The target is competence/damage-inducible protein CinA from Actinomycetes.

Target sequence: MGRMRTEGVAALVGELAARGLSIATAESLTGGALVARLVDIPGASRVVRGGVCTYATDTKASVLSVSRERLELVGPVDEEVAKQMASGARALFGADIALSTTGVAGPGSADGHEAGTVHVACAAPGGALHRLVRIPGDRCAVRAGAVDAALALLREALDGGLL

Starting minibinder sequence: EELTEEEIEEREDELFELAEEYAEELEEEAKNKGKTIEEIDVFYNEDGNVAVFVYLRNRDNPSSAEYVIIYKETIEEAIEDLIEYLAR

This is the structural model for those sequences.
């Protein structure tokens, strides 16, 4: 069993700045908490381009150009929807990298998925990453875990050569 | 109370050592479902709860991976929930 260390948000922001990379967000269930976590760090204005919270399903299409056909077929809690949200935010804000979150915060199931089911995605010039996330717990825990998962995926993107 | 980065790391090292006491059970449960625990992180979140963050890789499709994230007041409670999740 290997060990990883979840690094602090300040380290991620600092690395983006050191590499001259900008970032944007496309959030659903996290409601702006992801971009808020980034902007809490002094110096964030050097790297954060912005973010949108496309909370209603149709706004994922109208604001971020997520496929309406895909949304009608599978709903908003989906790997490809998450990838398209990140790609849309990257384009909308002119950022080097974008992170997206979409899922079921609870209480209860939604869109055919149980609470705690979250998709996070990262769009970058070299490609995209996605992770399915499972977060047992209440609405607060699910929303917080989705932010932590998106930040972990950002670390993977920075280390994995997609930039 | 303000802790230094070093003091925080020491406390989180202690959490990881406790989680390691369950490593064989955790790895067996994951293996029974065709998954590998690639990495685990254990830390205190902003609310003072223990966070267990797990990177699971699907052995039959190594490009398919997931995160599992659990928050509880104690490491023992978090590990119990992780075991229950893995046994699904």
């Amino acid at each position: 069993m290997g060990r990883m260390r979840t690094e602090g948000v300040a380290a991620l922001v600092g690395e983006l700045a050191a590499r001259g990379l900008s970032i944007a967000t496309a959030e659903s269930l996290t409601g702006g908490a992801l971009v808020a976590r980034l902007v809490d760090i002094p110096g964030a204005s050097r790297v954060v381009r912005g973010g949108v919270c496309t909370y209603a399903t149709d706004t994922k299409a109208s604001v971020l150009s997520v496929s309406r056909e895909r949304l009608e077929l599978v709903g908003p809690v989906d790997e490809e929807v998450a990838k398209q949200m990140a790609s849309g935010a990257r384009a909308l804000f002119g950022a080097d990298i974008a992170l997206s979150t979409t899922g079921v915060a609870g209480p209860g199931s939604a869109d055919g998925h149980e609470a705690g089911t979250v998709h996070v995605a990262c769009a970058a010039p070299g490609g995209a990453l996605h992770r399915l996330v499972r977060i047992p717990g209440d609405r607060c825990a699910v929303r917080a875990g989705a932010v932590d998962a998106a930040l972990a995926l950002l670390r993977e993107a920075l280390d994995g050569g997609l930039l | 109370e303000e802790l230094t980065e070093e003091e925080i790391e020491e406390r989180e090292d202690e959490l990881f050592e406790l989680a390691e006491e369950y490593a064989e059970e955790l790895e067996e449960e994951a293996k029974n479902k065709g998954k590998t625990i690639e990495e685990i992180d254990v830390f205190y979140n902003e609310d003072g709860n223990v966070a267990v963050f797990v990177y699971l890789r699907n052995r039959d499709n190594p490009s398919s991976a997931e995160y599992v994230i659990i928050y509880k007041e104690t490491i023992e409670e978090a590990i119990e929930d992780l075991i229950e999740y893995l046994a699904r």

All structures and binding effects described here are predicted by computation, not measured.

Mutant 1. Binder E9, in helix 1, grazes target R5, and binder R88 forms a salt bridge with target E114. How does E9D/R88W compare with the starting design?

Result: It underperforms in silico and is dropped. Neither new residue holds a contact, and the binder shifts, separating its D13 from target R3 and R5 and its F16 from R3. Lost charge pairs probably contribute, despite a new one between binder E12 and target R5.

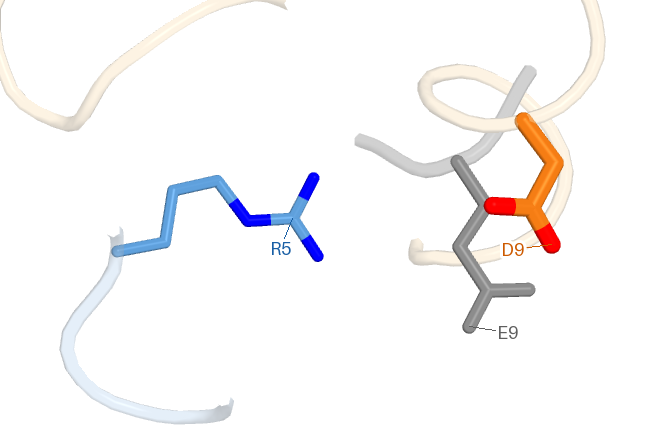
E9D beside target R5, with the old side chain gray, the new one orange and the target blue. Throughout, dashed lines are the polar contacts of just the one model drawn; the discussion ignores those that don't recur across predictions.

Mutant 2. Binder A19 brushes target M1, E27 hydrogen-bonds to it, and E38 pairs backbones with target G2. In strand 3, binder Y67 lies against target R131, V133, A149 and A152 and hydrogen-bonds to E156. What does A19E/E27Q/E38R/Y67W do?

Result: The combination is expected to hurt, so the starting design remains the current lead. W67 adds packing against target L153 and E156 but lacks the E156 hydrogen bond. The other mutated positions disengage and the binder moves, suggesting a loosened grip on the target's N-terminus.

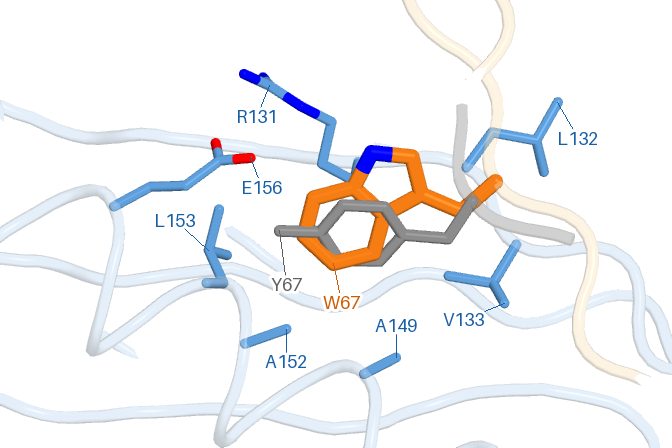
Y67W among target R131, V133, A149, A152, L153 and E156.

Mutant 3. Binder I40, in strand 1, touches target M1 and pairs backbones with G2 and M4, while binder Y67 bridges a target strand and helix. What about I40M/Y67W?

Result: This pair outperforms the start in silico and becomes the current lead. M40 preserves its position's contacts, while W67 trades the hydrogen bond to target E156 for packing on L153 and E156. The larger ring plausibly covers this mostly nonpolar patch better, though neither mutation is tested alone.

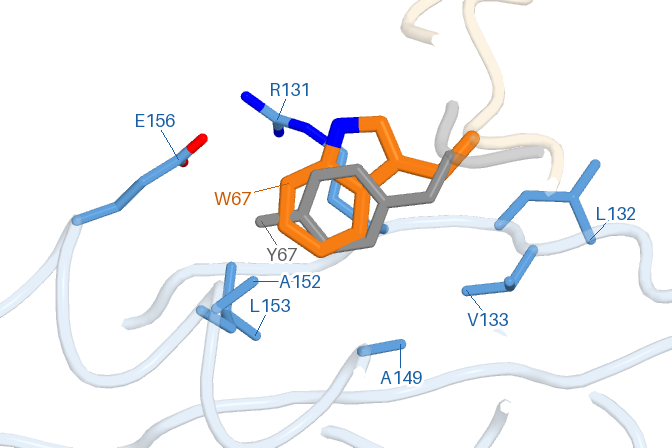
Y67W with target R131, L132, V133, A149, A152, L153 and E156.

Mutant 4. Binder Y71, in strand 3, rests on target A141, A144 and G145, hydrogen-bonding to D148 and the G145 backbone. Does removing its hydroxyl with Y71F matter?

Result: It is expected to hurt greatly, and Y71 stays. Phenylalanine keeps the packing but cannot make the hydrogen bonds. Leaving this part of the target helix without a donor is the likely cost.

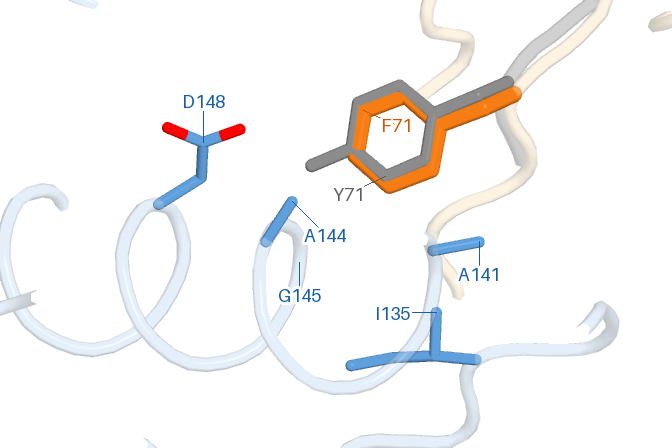
Y71F near target A141, A144, G145 and D148.

Mutant 5. Binder F43, in strand 1, leans on target T6, and binder V68, in strand 3, skims target R134 and P136. How does F43E/V68Y fare?

Result: In silico it underperforms the current lead and is discarded. Y68 settles against target R134 and P136, but E43 gives up T6 and hardly reaches M4. The binder shifts, and its D13 and F16 release target R3. Losing the ring at 43 may outweigh gaining one at 68.

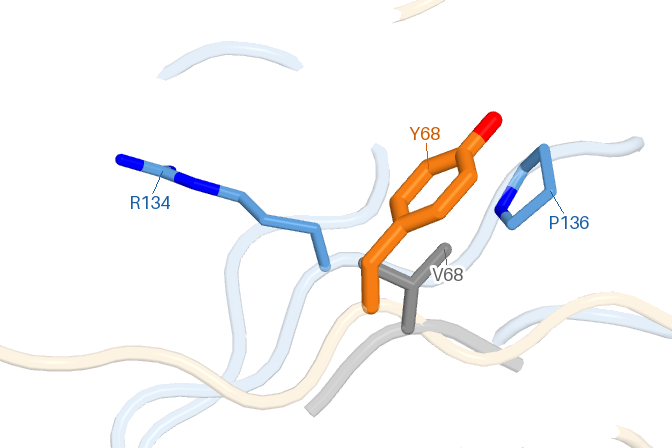
V68Y beside target R134 and P136.

Mutant 6. Binder L26, in helix 1, has no lasting contact with the target. What follows from L26I?

Result: Predicted binding is essentially unchanged, and L26 is kept. Isoleucine also stays off the interface, which probably explains why.

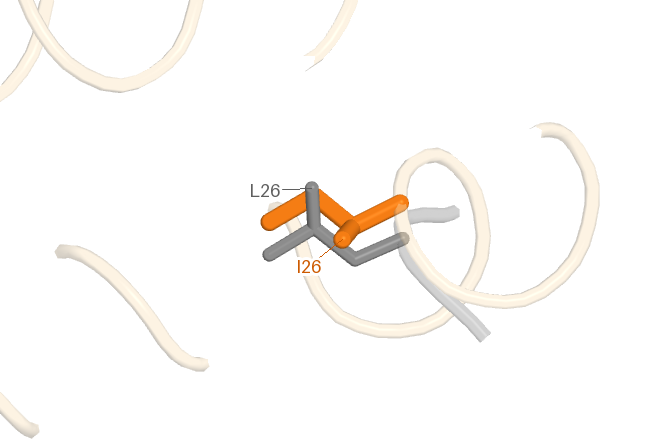
L26I, with no target residue near enough to draw.

Mutant 7. Binder D13 forms salt bridges with target R3 and R5, and M40 lies on target M1. Binder V68 skims target R134 and P136, while I69 nestles against target V133, G145 and A149. What is the effect of D13T/M40F/V68F/I69V?

Result: The mutant underperforms badly in silico and is rejected. No reliable bound arrangement emerges, so contacts cannot explain the loss. Removing a charge while shrinking a packed side chain could contribute.

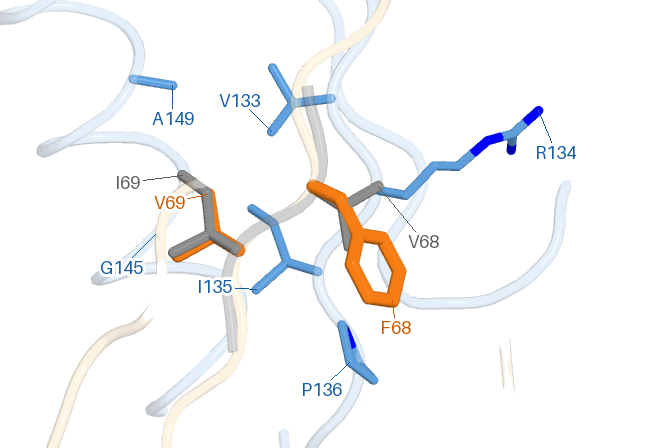
I69V and V68F near target V133, R134, P136, G145 and A149.

Mutant 8. Binder loop residue E46 lies against target R37 and forms a salt bridge with it. Does shortening it with E46D change anything?

Result: The prediction stays level, and E46 remains. Aspartate loses the packing but retains the salt bridge, which apparently suffices.

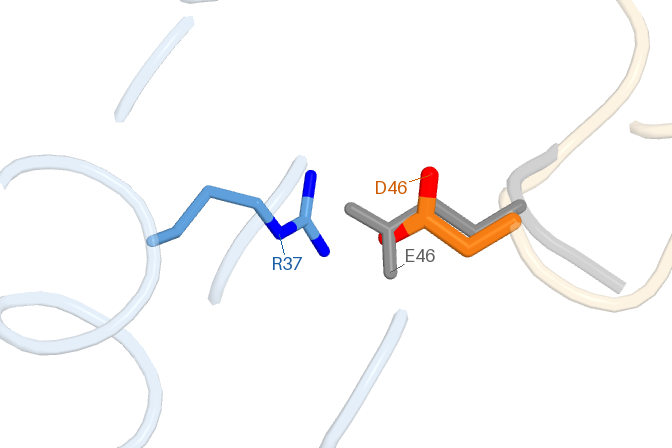
E46D next to target R37.

Mutant 9. Binder F16 touches target R3, M40 pairs backbones with target G2 and M4, D41 hydrogen-bonds to target T6, and E46 attracts target R37. What happens with F16M/M40A/D41E/E46R?

Result: These mutations are expected to hurt and are not kept. M16 leaves target R3, binder positions 38 and 40 lose their backbone pairing, and E41 hydrogen-bonds only to the backbone of target T6. R46 puts a positive charge beside target R37. Both frayed pairing and repulsion may be responsible.

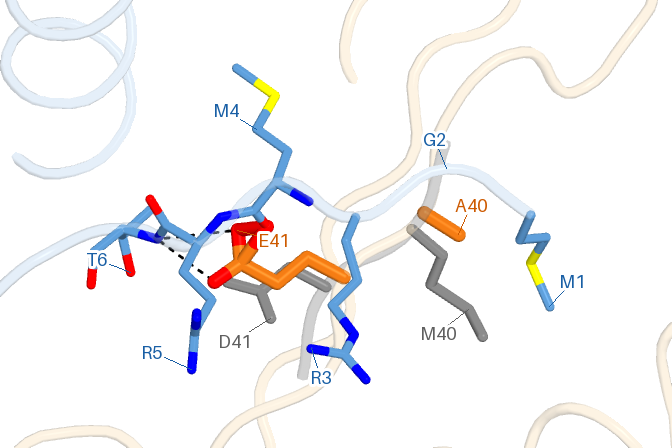
D41E and M40A along target M1 through T6.

Mutant 10. Binder Y55, in strand 2, rests against target R131, while binder V68 just reaches target R134 and P136. How does Y55W/V68D compare?

Result: It underperforms by a wide margin in silico, leaving the current lead in place. The binder cannot be placed with confidence, so the cause is unclear. Bulk at 55 or aspartate's poor fit in strands might disturb the sheet.

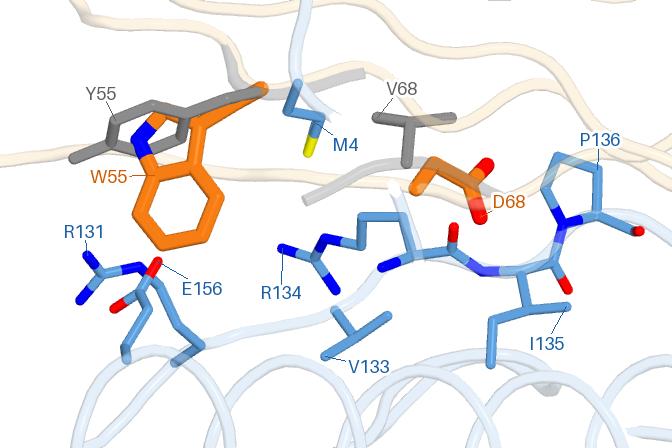
Y55W and V68D, overlaid on the earlier design's pose, near target R131, R134, P136 and E156.

Mutant 11. What if binder Y55, the ring against target R131, is replaced through Y55E alone?

Result: The mutation is expected to help and joins the current lead. E55 forms a salt bridge with target R131. It also approaches the negatively charged target E156, but the attraction seems to outweigh that repulsion.

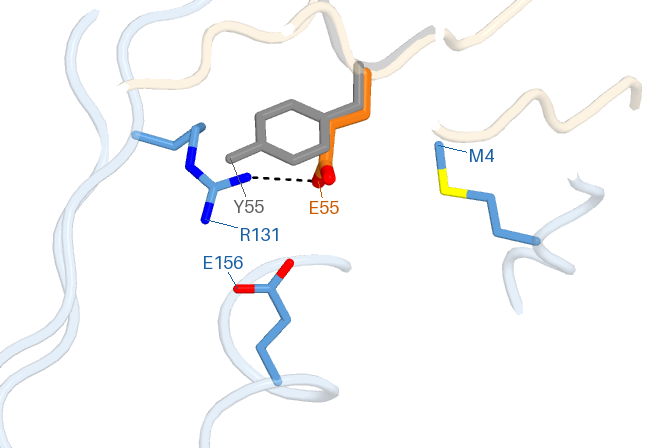
Y55E with target M4, R131 and E156.

Mutant 12. Binder F16 contacts target R3, I37 contacts target M1, and F53, in strand 2, covers target M4, A149 and A152. Binder D81, in helix 2, has no stable target partner. What does F16Y/I37V/F53I/D81N bring?

Result: It outperforms the current lead in silico and replaces it. Y16 and V37 keep their partners, I53 touches only target M4, and N81 stays unengaged. Binder W67 now reaches M4, while binder E39 packs against target R3 and D41 forms a salt bridge with it. Contacts with target R5 and binder E27's hydrogen bond to target M1 disappear. A smaller residue at 53 may let the target's N-terminus settle differently, but no single mutation can be credited.

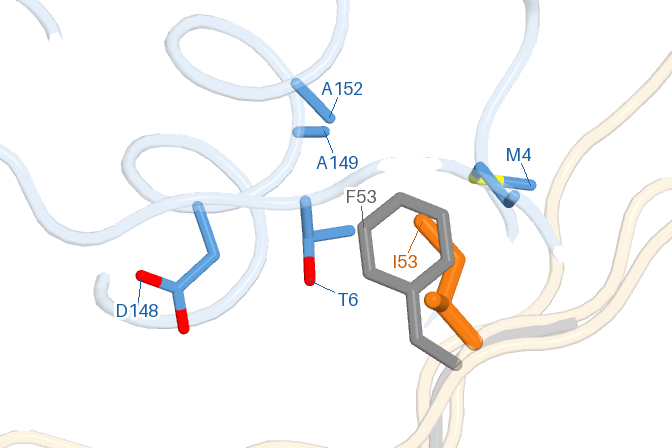
F53I near target M4, T6, D148, A149 and A152.

Mutant 13. Binder E28 sits off the interface, I53 touches target M4, Y71 hydrogen-bonds to target G145 and D148, and Y85 lies on target P136. How does E28R/I53M/Y71F/Y85F do?

Result: This set is expected to hurt severely and is dropped. R28 stays unengaged, M53 keeps target M4, and F85 adds target R134. F71 packs without hydrogen bonds, a likely cause given mutant 4, although binder E39 and D41 also lose target R3.

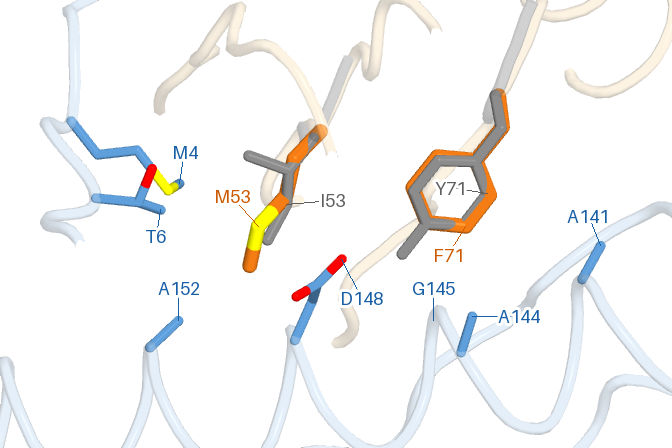
Y71F and I53M near target M4, A141, A144, G145 and D148.

Mutant 14. Binder E39 lies along target G2, R3 and M4, F43 touches target T6 and D148, E46 pairs with target R37, and Y71 hydrogen-bonds to target G145 and D148. What comes of E39A/F43Y/E46A/Y71F?

Result: In silico it roughly ties the current lead, which is retained. A39 keeps only target M4, A46 scarcely meets target R37, and F71 again loses its hydrogen bonds. However, Y43 now hydrogen-bonds to target D148. Its hydroxyl may stand in for the one removed at 71, though this is not tested separately.

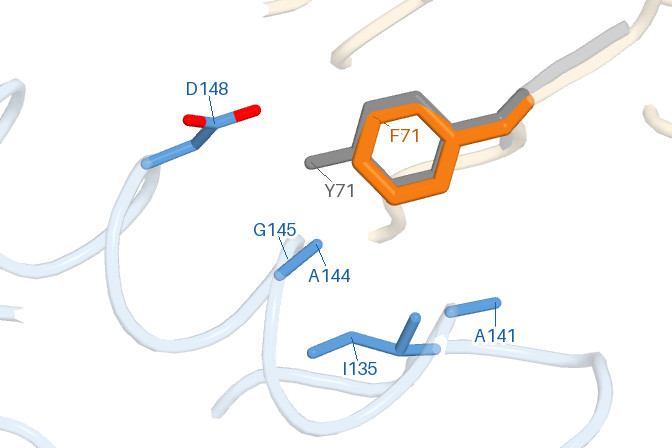
Y71F with target I135, A141, A144, G145 and D148.

Mutant 15. Binder N49, in strand 2, makes no persistent target contact. Does N49L alter the prediction?

Result: It is expected to make little difference and is not adopted. Leucine finds no target partner either, so its nonpolar surface presumably adds nothing.

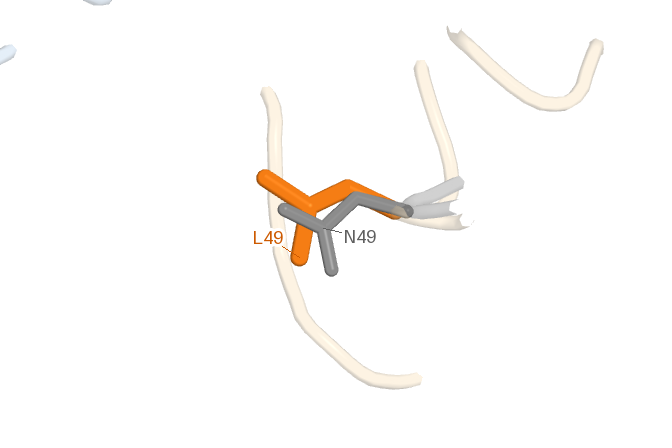
N49L, with no target residue close enough to show.

The best design overall is mutant 12, which carries F16Y/I37V/I40M/F53I/Y55E/Y67W/D81N and far outperforms the start in silico.

Final sequence: EELTEEEIEEREDELYELAEEYAEELEEEAKNKGKTVEEMDVFYNEDGNVAVIVELRNRDNPSSAEWVIIYKETIEEAIENLIEYLAR

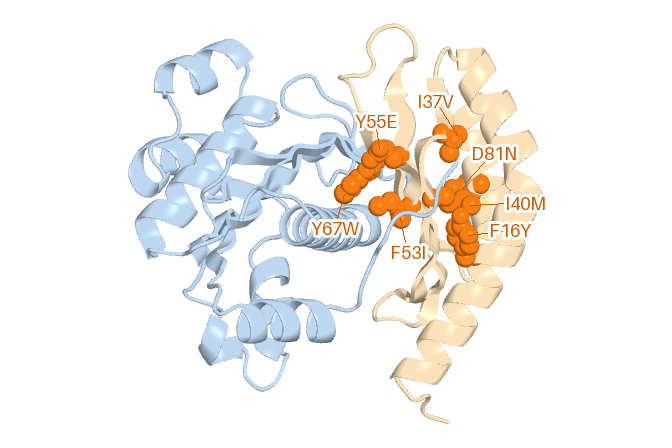
The final complex, with the target pale blue, the binder pale orange and side chains that differ from the start as orange spheres.

The predictions favor a binder that pairs backbones with two stretches of the target: binder positions 38 and 40 with target G2 and M4, and positions 67 and 69 with target L132 and R134. Facing the target's strand and helix, they favor a large aromatic at 67, a nonpolar side chain such as isoleucine at 69, an acid at 55 for target R131, and a tyrosine hydroxyl for target D148, supplied from 71 or possibly 43.

Along the target's N-terminus, the favored design places acids at 13 and 41 and an aromatic at 16 against target R3, nonpolar residues at 37, 40 and 53 around target M1 and M4, and a ring at 43 on target T6. Several of these preferences rest only on combined mutations.

The clearest thing to avoid is leaving target D148 without a hydrogen-bond donor. The predictions also disfavor combinations that break the N-terminal pairing, release target R3 or bring a positive charge to target R37, and they show little gain from single changes away from the interface.